The starting design was a 118-residue nanobody for which modelling found no reliable way of sitting on its target, glucans biosynthesis protein G from Enterobacteriaceae.

Target sequence: MRRITLTLCRPAVLPATSSNRNLIRQPDGTIAFIVDFTGAEMKKLPADTPVTAQASIGDNAEIVENTVRYNPVTKGWRMILRVKVKDPKKTTDMRAALVNTDQTLSETWSYQLPANE

Starting nanobody: QVQLVESGGGLVQAGGSLRLSCAASGSIYIMDYMGWYRQAPGKQRDFLAVIDIDGGTDYADSVKGRFTISRDNAKNTAYLQMNSLKVEDTAVYYCAADDYYYDYGYYWGQGTQVTVSS

Co-folded model of the target and the binder:
Amino acid sequence: MRRITLTLCRPAVLPATSSNRNLIRQPDGTIAFIVDFTGAEMKKLPADTPVTAQASIGDNAEIVENTVRYNPVTKGWRMILRVKVKDPKKTTDMRAALVNTDQTLSETWSYQLPANE
Amino acid sequence: QVQLVESGGGLVQAGGSLRLSCAASGSIYIMDYMGWYRQAPGKQRDFLAVIDIDGGTDYADSVKGRFTISRDNAKNTAYLQMNSLKVEDTAVYYCAADDYYYDYGYYWGQGTQVTVSS
């Protein structure tokens, strides 16, 4: 298993379910990236550690949600980075790392969203 | 709602083997991470193993080499093969899983008892 689990693109747009669940994700046209971070040293941190994400994104998009929450399944943290793309015919670059105040906790996650995504 | 149902626990002699199963129901989507924990009386719930959707695994040092986590995505089920069991492996074993389709939540099973006798 990777020490930093990367989810490169998990669009929130889902087909309609055949059951009683409505998975309406990103109805406003934004894209959510769900990225799980874990590792041997990260597993030692208390679950209530105030972990946040330092994220940056290129000029073709803006970050509209940047939240981090503890994931007890992995003993790690899950970042939800939701972005709004300006021009879908251009690529979009983004980066993030998890921090506790000034302490870097993870390697840098980076991703280039292809055009037309 | 997603529900996790563990099975396969029981009484086994030291040196023996057991295979635990954890089936996720109530979702048409495959769980993201699935993992196993255990809790002995009077102790904290301890991490044992986790498996990602692509089959990547990680283990606690205390069980590495003896326990193997696997999954069957078609059945939305995770397994824990426990070999060379010791008396100190006696505990309630819990399955955990998360998703990324509903509300990014996580779920726990009710637990299954494993008792290892000498």

All structures and outcomes here were computed, and none was confirmed by experiment. Numbering is sequential along each chain, with no antibody scheme applied. Target residues are identified as such, and all others belong to the binder.

The first candidate, Y33→T/Y100→H, was predicted to be, in a word, worse than the start. It replaced tyrosines in the binding loops CDR1 and CDR3 with smaller polar residues. Neither design had a dependable placement, so no contact explained the difference, and the start remained the current lead.

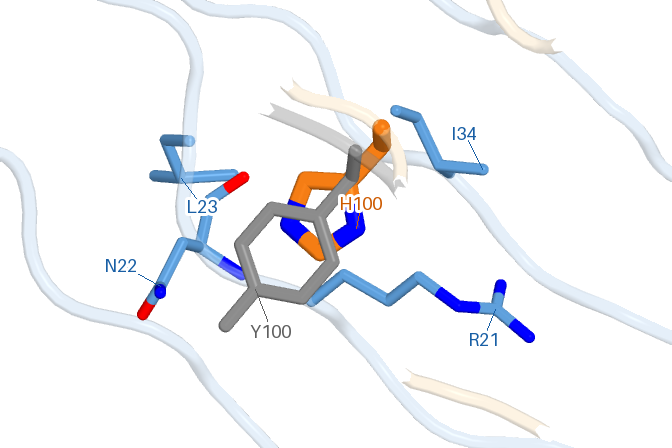
Y100→H is shown with the old binder laid onto the new pose, the old side chain gray, the new one orange and target R21, N22, L23 and I34 blue. Dashes in these pictures mark polar contacts in a single prediction; the discussion ignores those that don't recur across predictions.

Applied to the current lead, Y33→H/I53→W strongly favored predicted binding. The nanobody now took up a defined position, with H33 in CDR1 against target D36 and T74, and W53 in CDR2 against target R21. A compact, polar imidazole suits acidic and hydroxyl neighbors, while a broad indole offers a surface for an arginine to lie along. Either swap could have driven the gain, and both were carried forward.

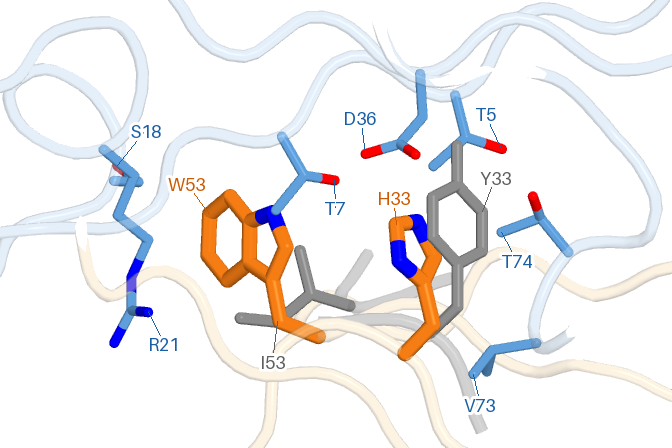
Y33→H/I53→W is shown with target residues including R21, D36, V73 and T74.

For the modelled interaction with the target, I30→P was favorable. The CDR1 isoleucine had rested against target R21, whereas the proline had no lasting partner. The binder shifted, and F47 and A96 lost their respective contacts with target K43 and V73. These losses did not explain a gain, though proline may have helped by restricting the loop's shape. The swap was kept.

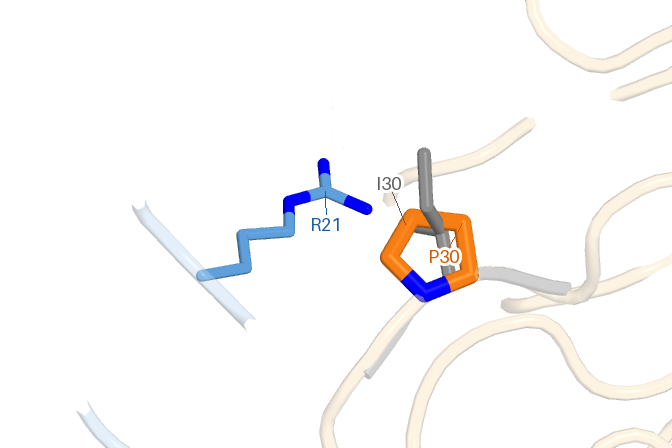
I30→P is shown beside target R21.

Compared with the current lead, H33→Y/W53→E came out far worse in prediction. H33 had lain against target D36 and T74, W53 had no persistent contact in this lead, and the candidate could no longer be placed reliably. The restored tyrosine may have been too large for the histidine's site, but the new charge in CDR2 could also have been responsible.

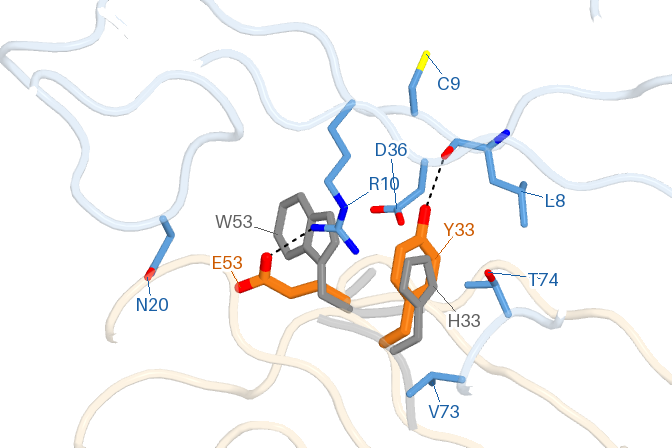
H33→Y/W53→E is shown with target residues including R10, N20, D36 and T74.

The computed verdict on D99→Y/Y101→F, both in CDR3, was worse. Position 99 kept its hydrogen bond to target R78, made through the backbone and so available to either residue. Y101 had grazed target R21 and I24, while F101 grazed only the latter. The binder moved, but these small contact changes gave no clear cause.

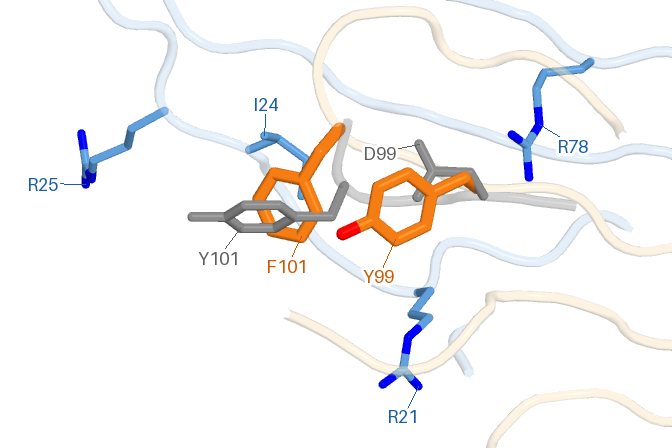
D99→Y/Y101→F is shown with target R21, I24, R25 and R78.

Introducing A97→Y into the current lead strongly disfavored predicted binding. The alanine, at the base of CDR3, had lightly touched target V73, and with tyrosine there the complex lost its defined arrangement. A light contact need not mean spare room: the ring probably did not fit where the methyl group had.

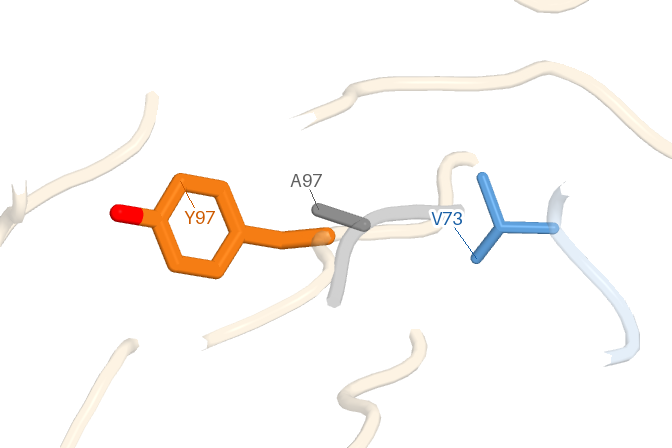
A97→Y is shown beside target V73.

Against this target, G56→N/D98→L was modelled as highly unfavorable. G56 in CDR2 had no regular partner, but D98 in CDR3 had formed a salt bridge with target R78, hydrogen-bonded to target N71 and pressed against target V73 and R78. Leucine could supply neither polar interaction, and no trustworthy placement remained. Losing D98 was the likelier cause, although the swaps were not separated.

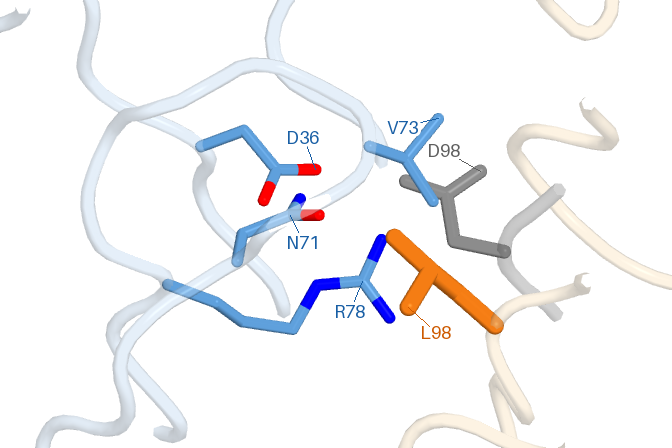
D98→L is shown with target D36, N71, V73 and R78.

With D54→G, the prediction was about level with that for the current lead. The binder shifted, but neither residue at this CDR2 position held on to the target, suggesting that the acid contributed little. The swap was not retained.

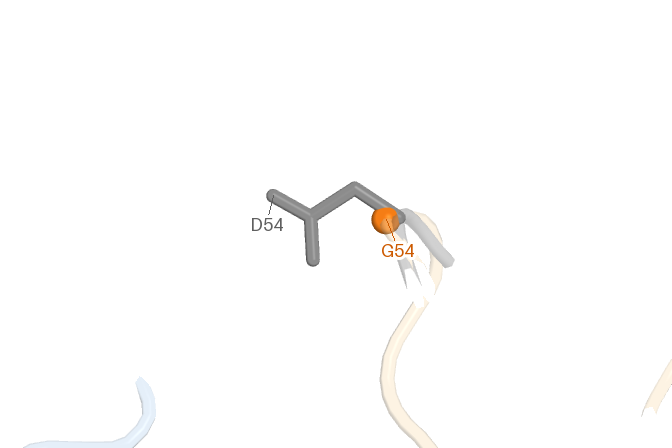
D54→G is shown with the old binder laid onto the new pose and no target residue near enough to draw.

In short, D98→E was predicted to be far worse. The swap preserved the charge and added just one methylene, yet the binder no longer settled into a definite position. Aspartate's reach apparently mattered in meeting target N71 and R78 together. A longer side chain might have overshot those partners or worsened the repulsion from nearby target D36.

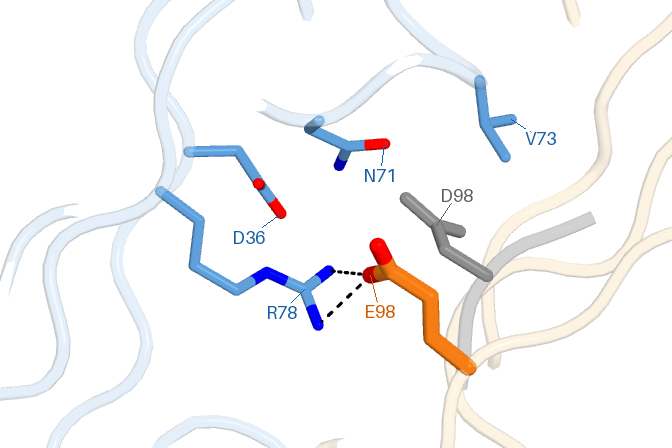
D98→E is shown with target D36, N71, V73 and R78.

On the current lead, D32→Y/G56→D weakened expected binding. D32 in CDR1 had formed a salt bridge with target R78, despite lying near the like charge of target D36. Tyrosine found no stable contact, and position 56 had none before or after. The binder shifted and F47 regained target K43, which plausibly fell short of repaying the lost ion pair.

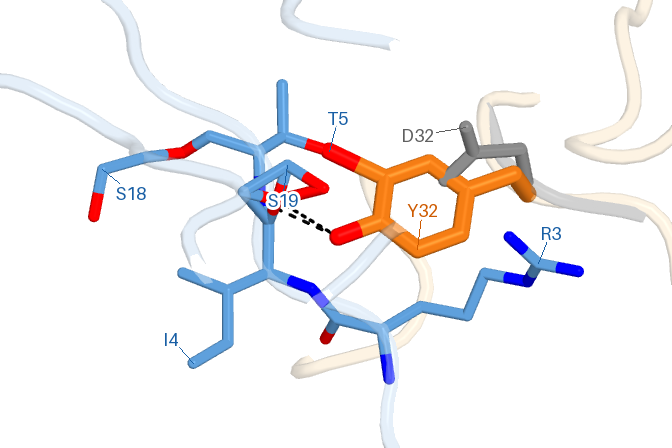
D32→Y is shown with the old binder laid onto the new pose, alongside target R3, I4, T5, S18 and S19.

The pair D98→E/Y101→D was deeply unfavorable in the modelled complex. Y101 had only brushed target R21 and I24, whereas D98 had engaged target N71, V73 and R78. The placement again became uncertain. Since glutamate at 98 had done that alone, little could be learned about aspartate at 101.

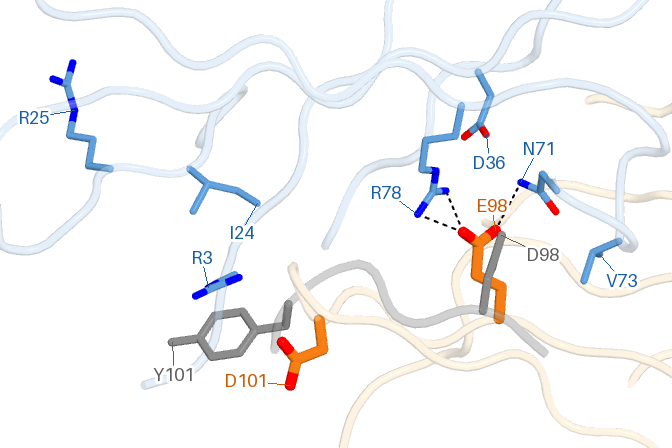
D98→E/Y101→D is shown with target residues including I24, D36, N71 and R78.

Set beside the current lead, G35→L/A97→S was computed to be far worse. G35, at the end of CDR1, and A97 had both skimmed target V73, and their replacement left no credible binding geometry. Leucine added bulk and serine added a hydroxyl near a nonpolar side chain, and either might have spoiled a close fit around that valine.

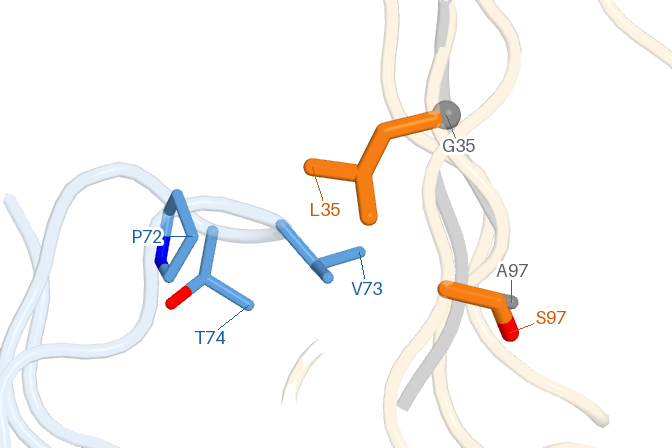
G35→L/A97→S is shown with the variant laid onto the earlier design's pose, beside target P72, V73 and T74.

The prediction for V50→P/Y100→L came down to one word: better. In CDR3, Y100 had lain against target I34, while leucine reached both that residue and target R21, a reasonable match for an aliphatic side chain and an arginine's hydrocarbon stem. In CDR2, valine's packing against target V73 gave way to proline's lighter touch on target V73 and T74. Elsewhere, framework F47 gained target K43 and T74, and A96 regained target V73. The benefit may have come from this broader seating, and both swaps entered the current lead.

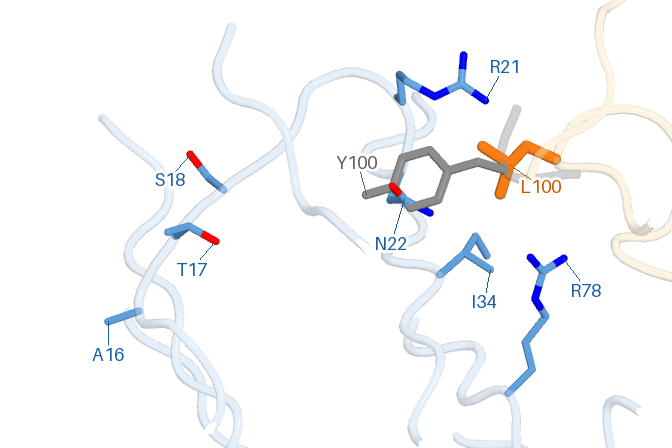
Y100→L is shown with target residues including R21, N22, I34 and R78.

Added to this new lead, D52→R/D54→N disfavored predicted binding. Neither CDR2 aspartate had made a sustained contact, nor did N54. R52 gained a hydrogen bond to target N22, which L100 now also touched, but D32 lost a salt bridge that it had by then formed with target R21. The new contacts seemingly counted for less than that ion pair, which the added positive charge may have disturbed.

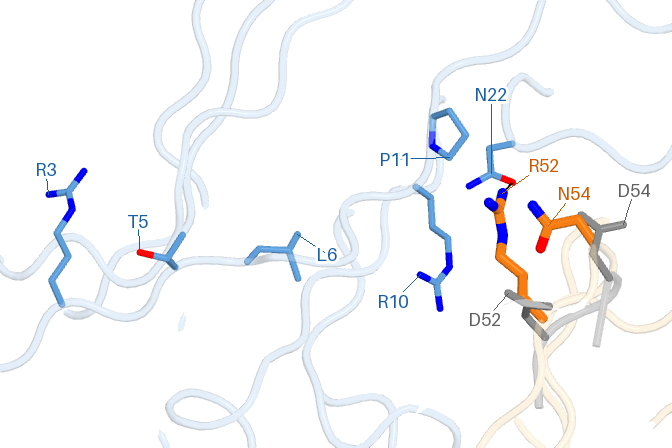
D52→R/D54→N is shown with target residues including R3, R10 and N22.

For recognition of the target, D32→G/Y104→D was predicted to be very unfavorable. Glycine gave up the salt bridges to target R21 and R78. Y104 in CDR3 had hydrogen-bonded to target Q26, lain against target I34 and I80, and made a backbone hydrogen bond to target R78, whereas aspartate merely grazed target R69. As the binder moved, Y106 gained target N71, but Y37 lost target P72 and L100 lost both its partners. A short acid is a poor substitute for a ring on a hydrophobic patch, though both swaps removed substantial contacts.

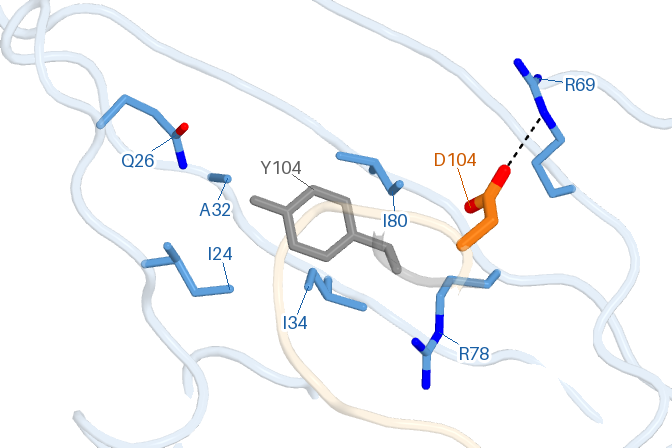
Y104→D is shown with target residues including Q26, I34, R69 and I80.

Relative to the current lead, A96→N/Y104→F was far worse in the calculation. No well-defined complex remained. Asparagine put a larger, polar group where A96 in CDR3 had met target V73, and phenylalanine removed the hydroxyl that presumably bonded to target Q26. The two effects could not be told apart.

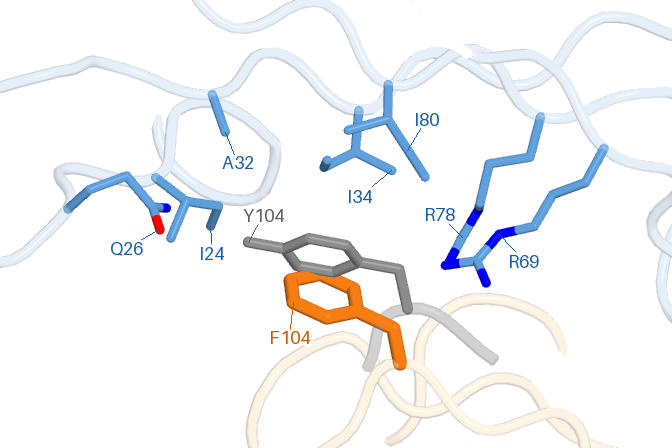
Y104→F is shown with the variant laid onto the earlier design's pose, near target residues including Q26, I34 and I80.

Summed up briefly, the expected effect of L100→I was a change for the worse. Isoleucine kept the contact with target I34 but lost target R21, while Y101 gained packing against target I24. Because the two side chains are isomers, the result pointed to shape: branching nearer the backbone probably kept isoleucine from spanning both partners.

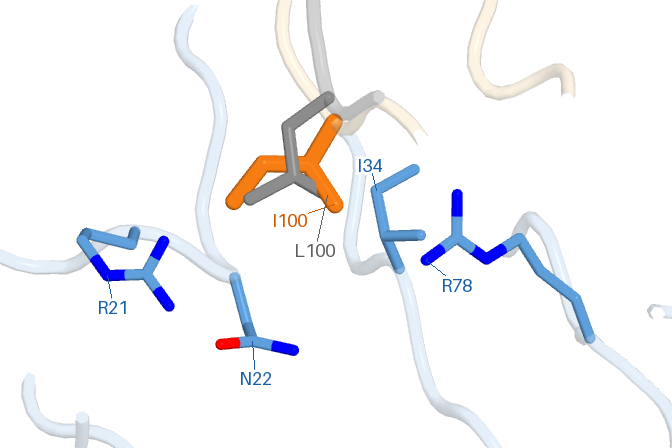
L100→I is shown with target R21, N22, I34 and R78.

Made in the current lead, G35→W/Y104→F sharply reduced predicted binding. The binder again lacked a reliable position. Tryptophan probably crowded target V73, which glycine had only just touched, and phenylalanine could not offer a hydroxyl to target Q26. Since Y104→F was never tried alone, its own cost remained uncertain.

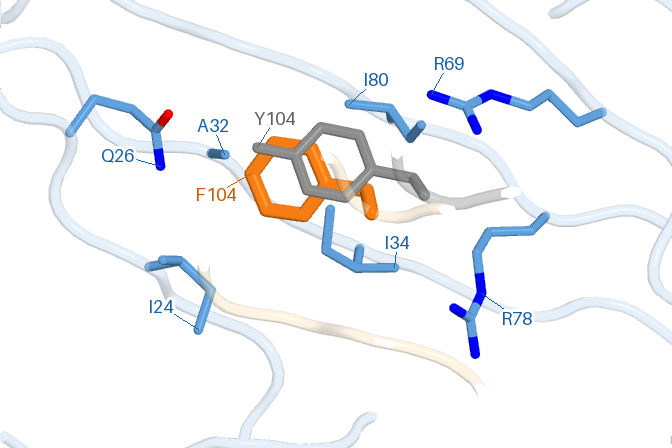
Y104→F is shown with target residues including Q26, I34, R78 and I80.

The best design overall carried I30→P/Y33→H/V50→P/I53→W/Y100→L. It was predicted to bind far better than the start, through a confidently modelled interface.

Final nanobody: QVQLVESGGGLVQAGGSLRLSCAASGSIYPMDHMGWYRQAPGKQRDFLAPIDWDGGTDYADSVKGRFTISRDNAKNTAYLQMNSLKVEDTAVYYCAADDLYYDYGYYWGQGTQVTVSS

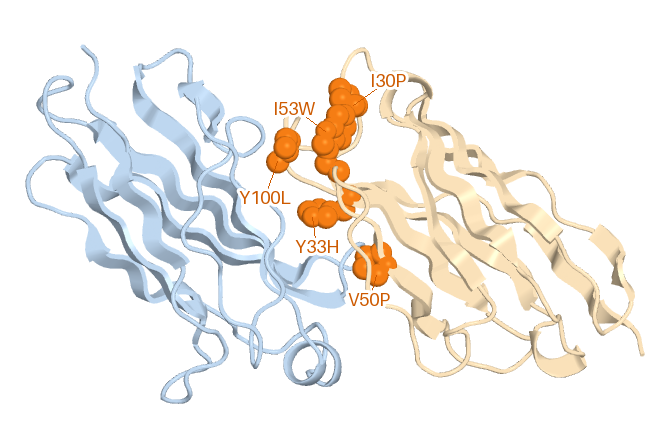
The whole final complex is shown with the target pale blue, the binder pale orange and the side chains that differ from the start as orange spheres.

Taken together, the predictions favored a binder that met the target's basic residues with well-placed acids. D98 paired with target R78 and bonded to target N71, and even glutamate could not stand in for it. D32 paired with target R21 and R78, and D58 with target K43. Backbone hydrogen bonds from D99 and Y104 to target R78, and from D103 to target R69, further secured CDR3.

Around these polar contacts, the favored side chains were leucine at 100, spanning target R21 and I34, and tyrosine at 104, covering target I34 and I80 while bonding to target Q26. H33 against target D36 and T74 and W53 against target R21 were favored as a pair. Proline helped at 30 without a lasting contact, and at 50 it accompanied the gain with L100. Other aromatics completed the surface, with Y37, Y106 and W108 around target P72, and F47 against target K43, T74 and K75.

The predictions argued against removing the acids at 32 and 98, altering the branching at 100 or replacing the tyrosine at 104, although the evidence at 32 and 104 came only from paired swaps. They also favored keeping G35, A96 and A97 small around target V73, since every candidate that enlarged one of them was predicted to bind far worse.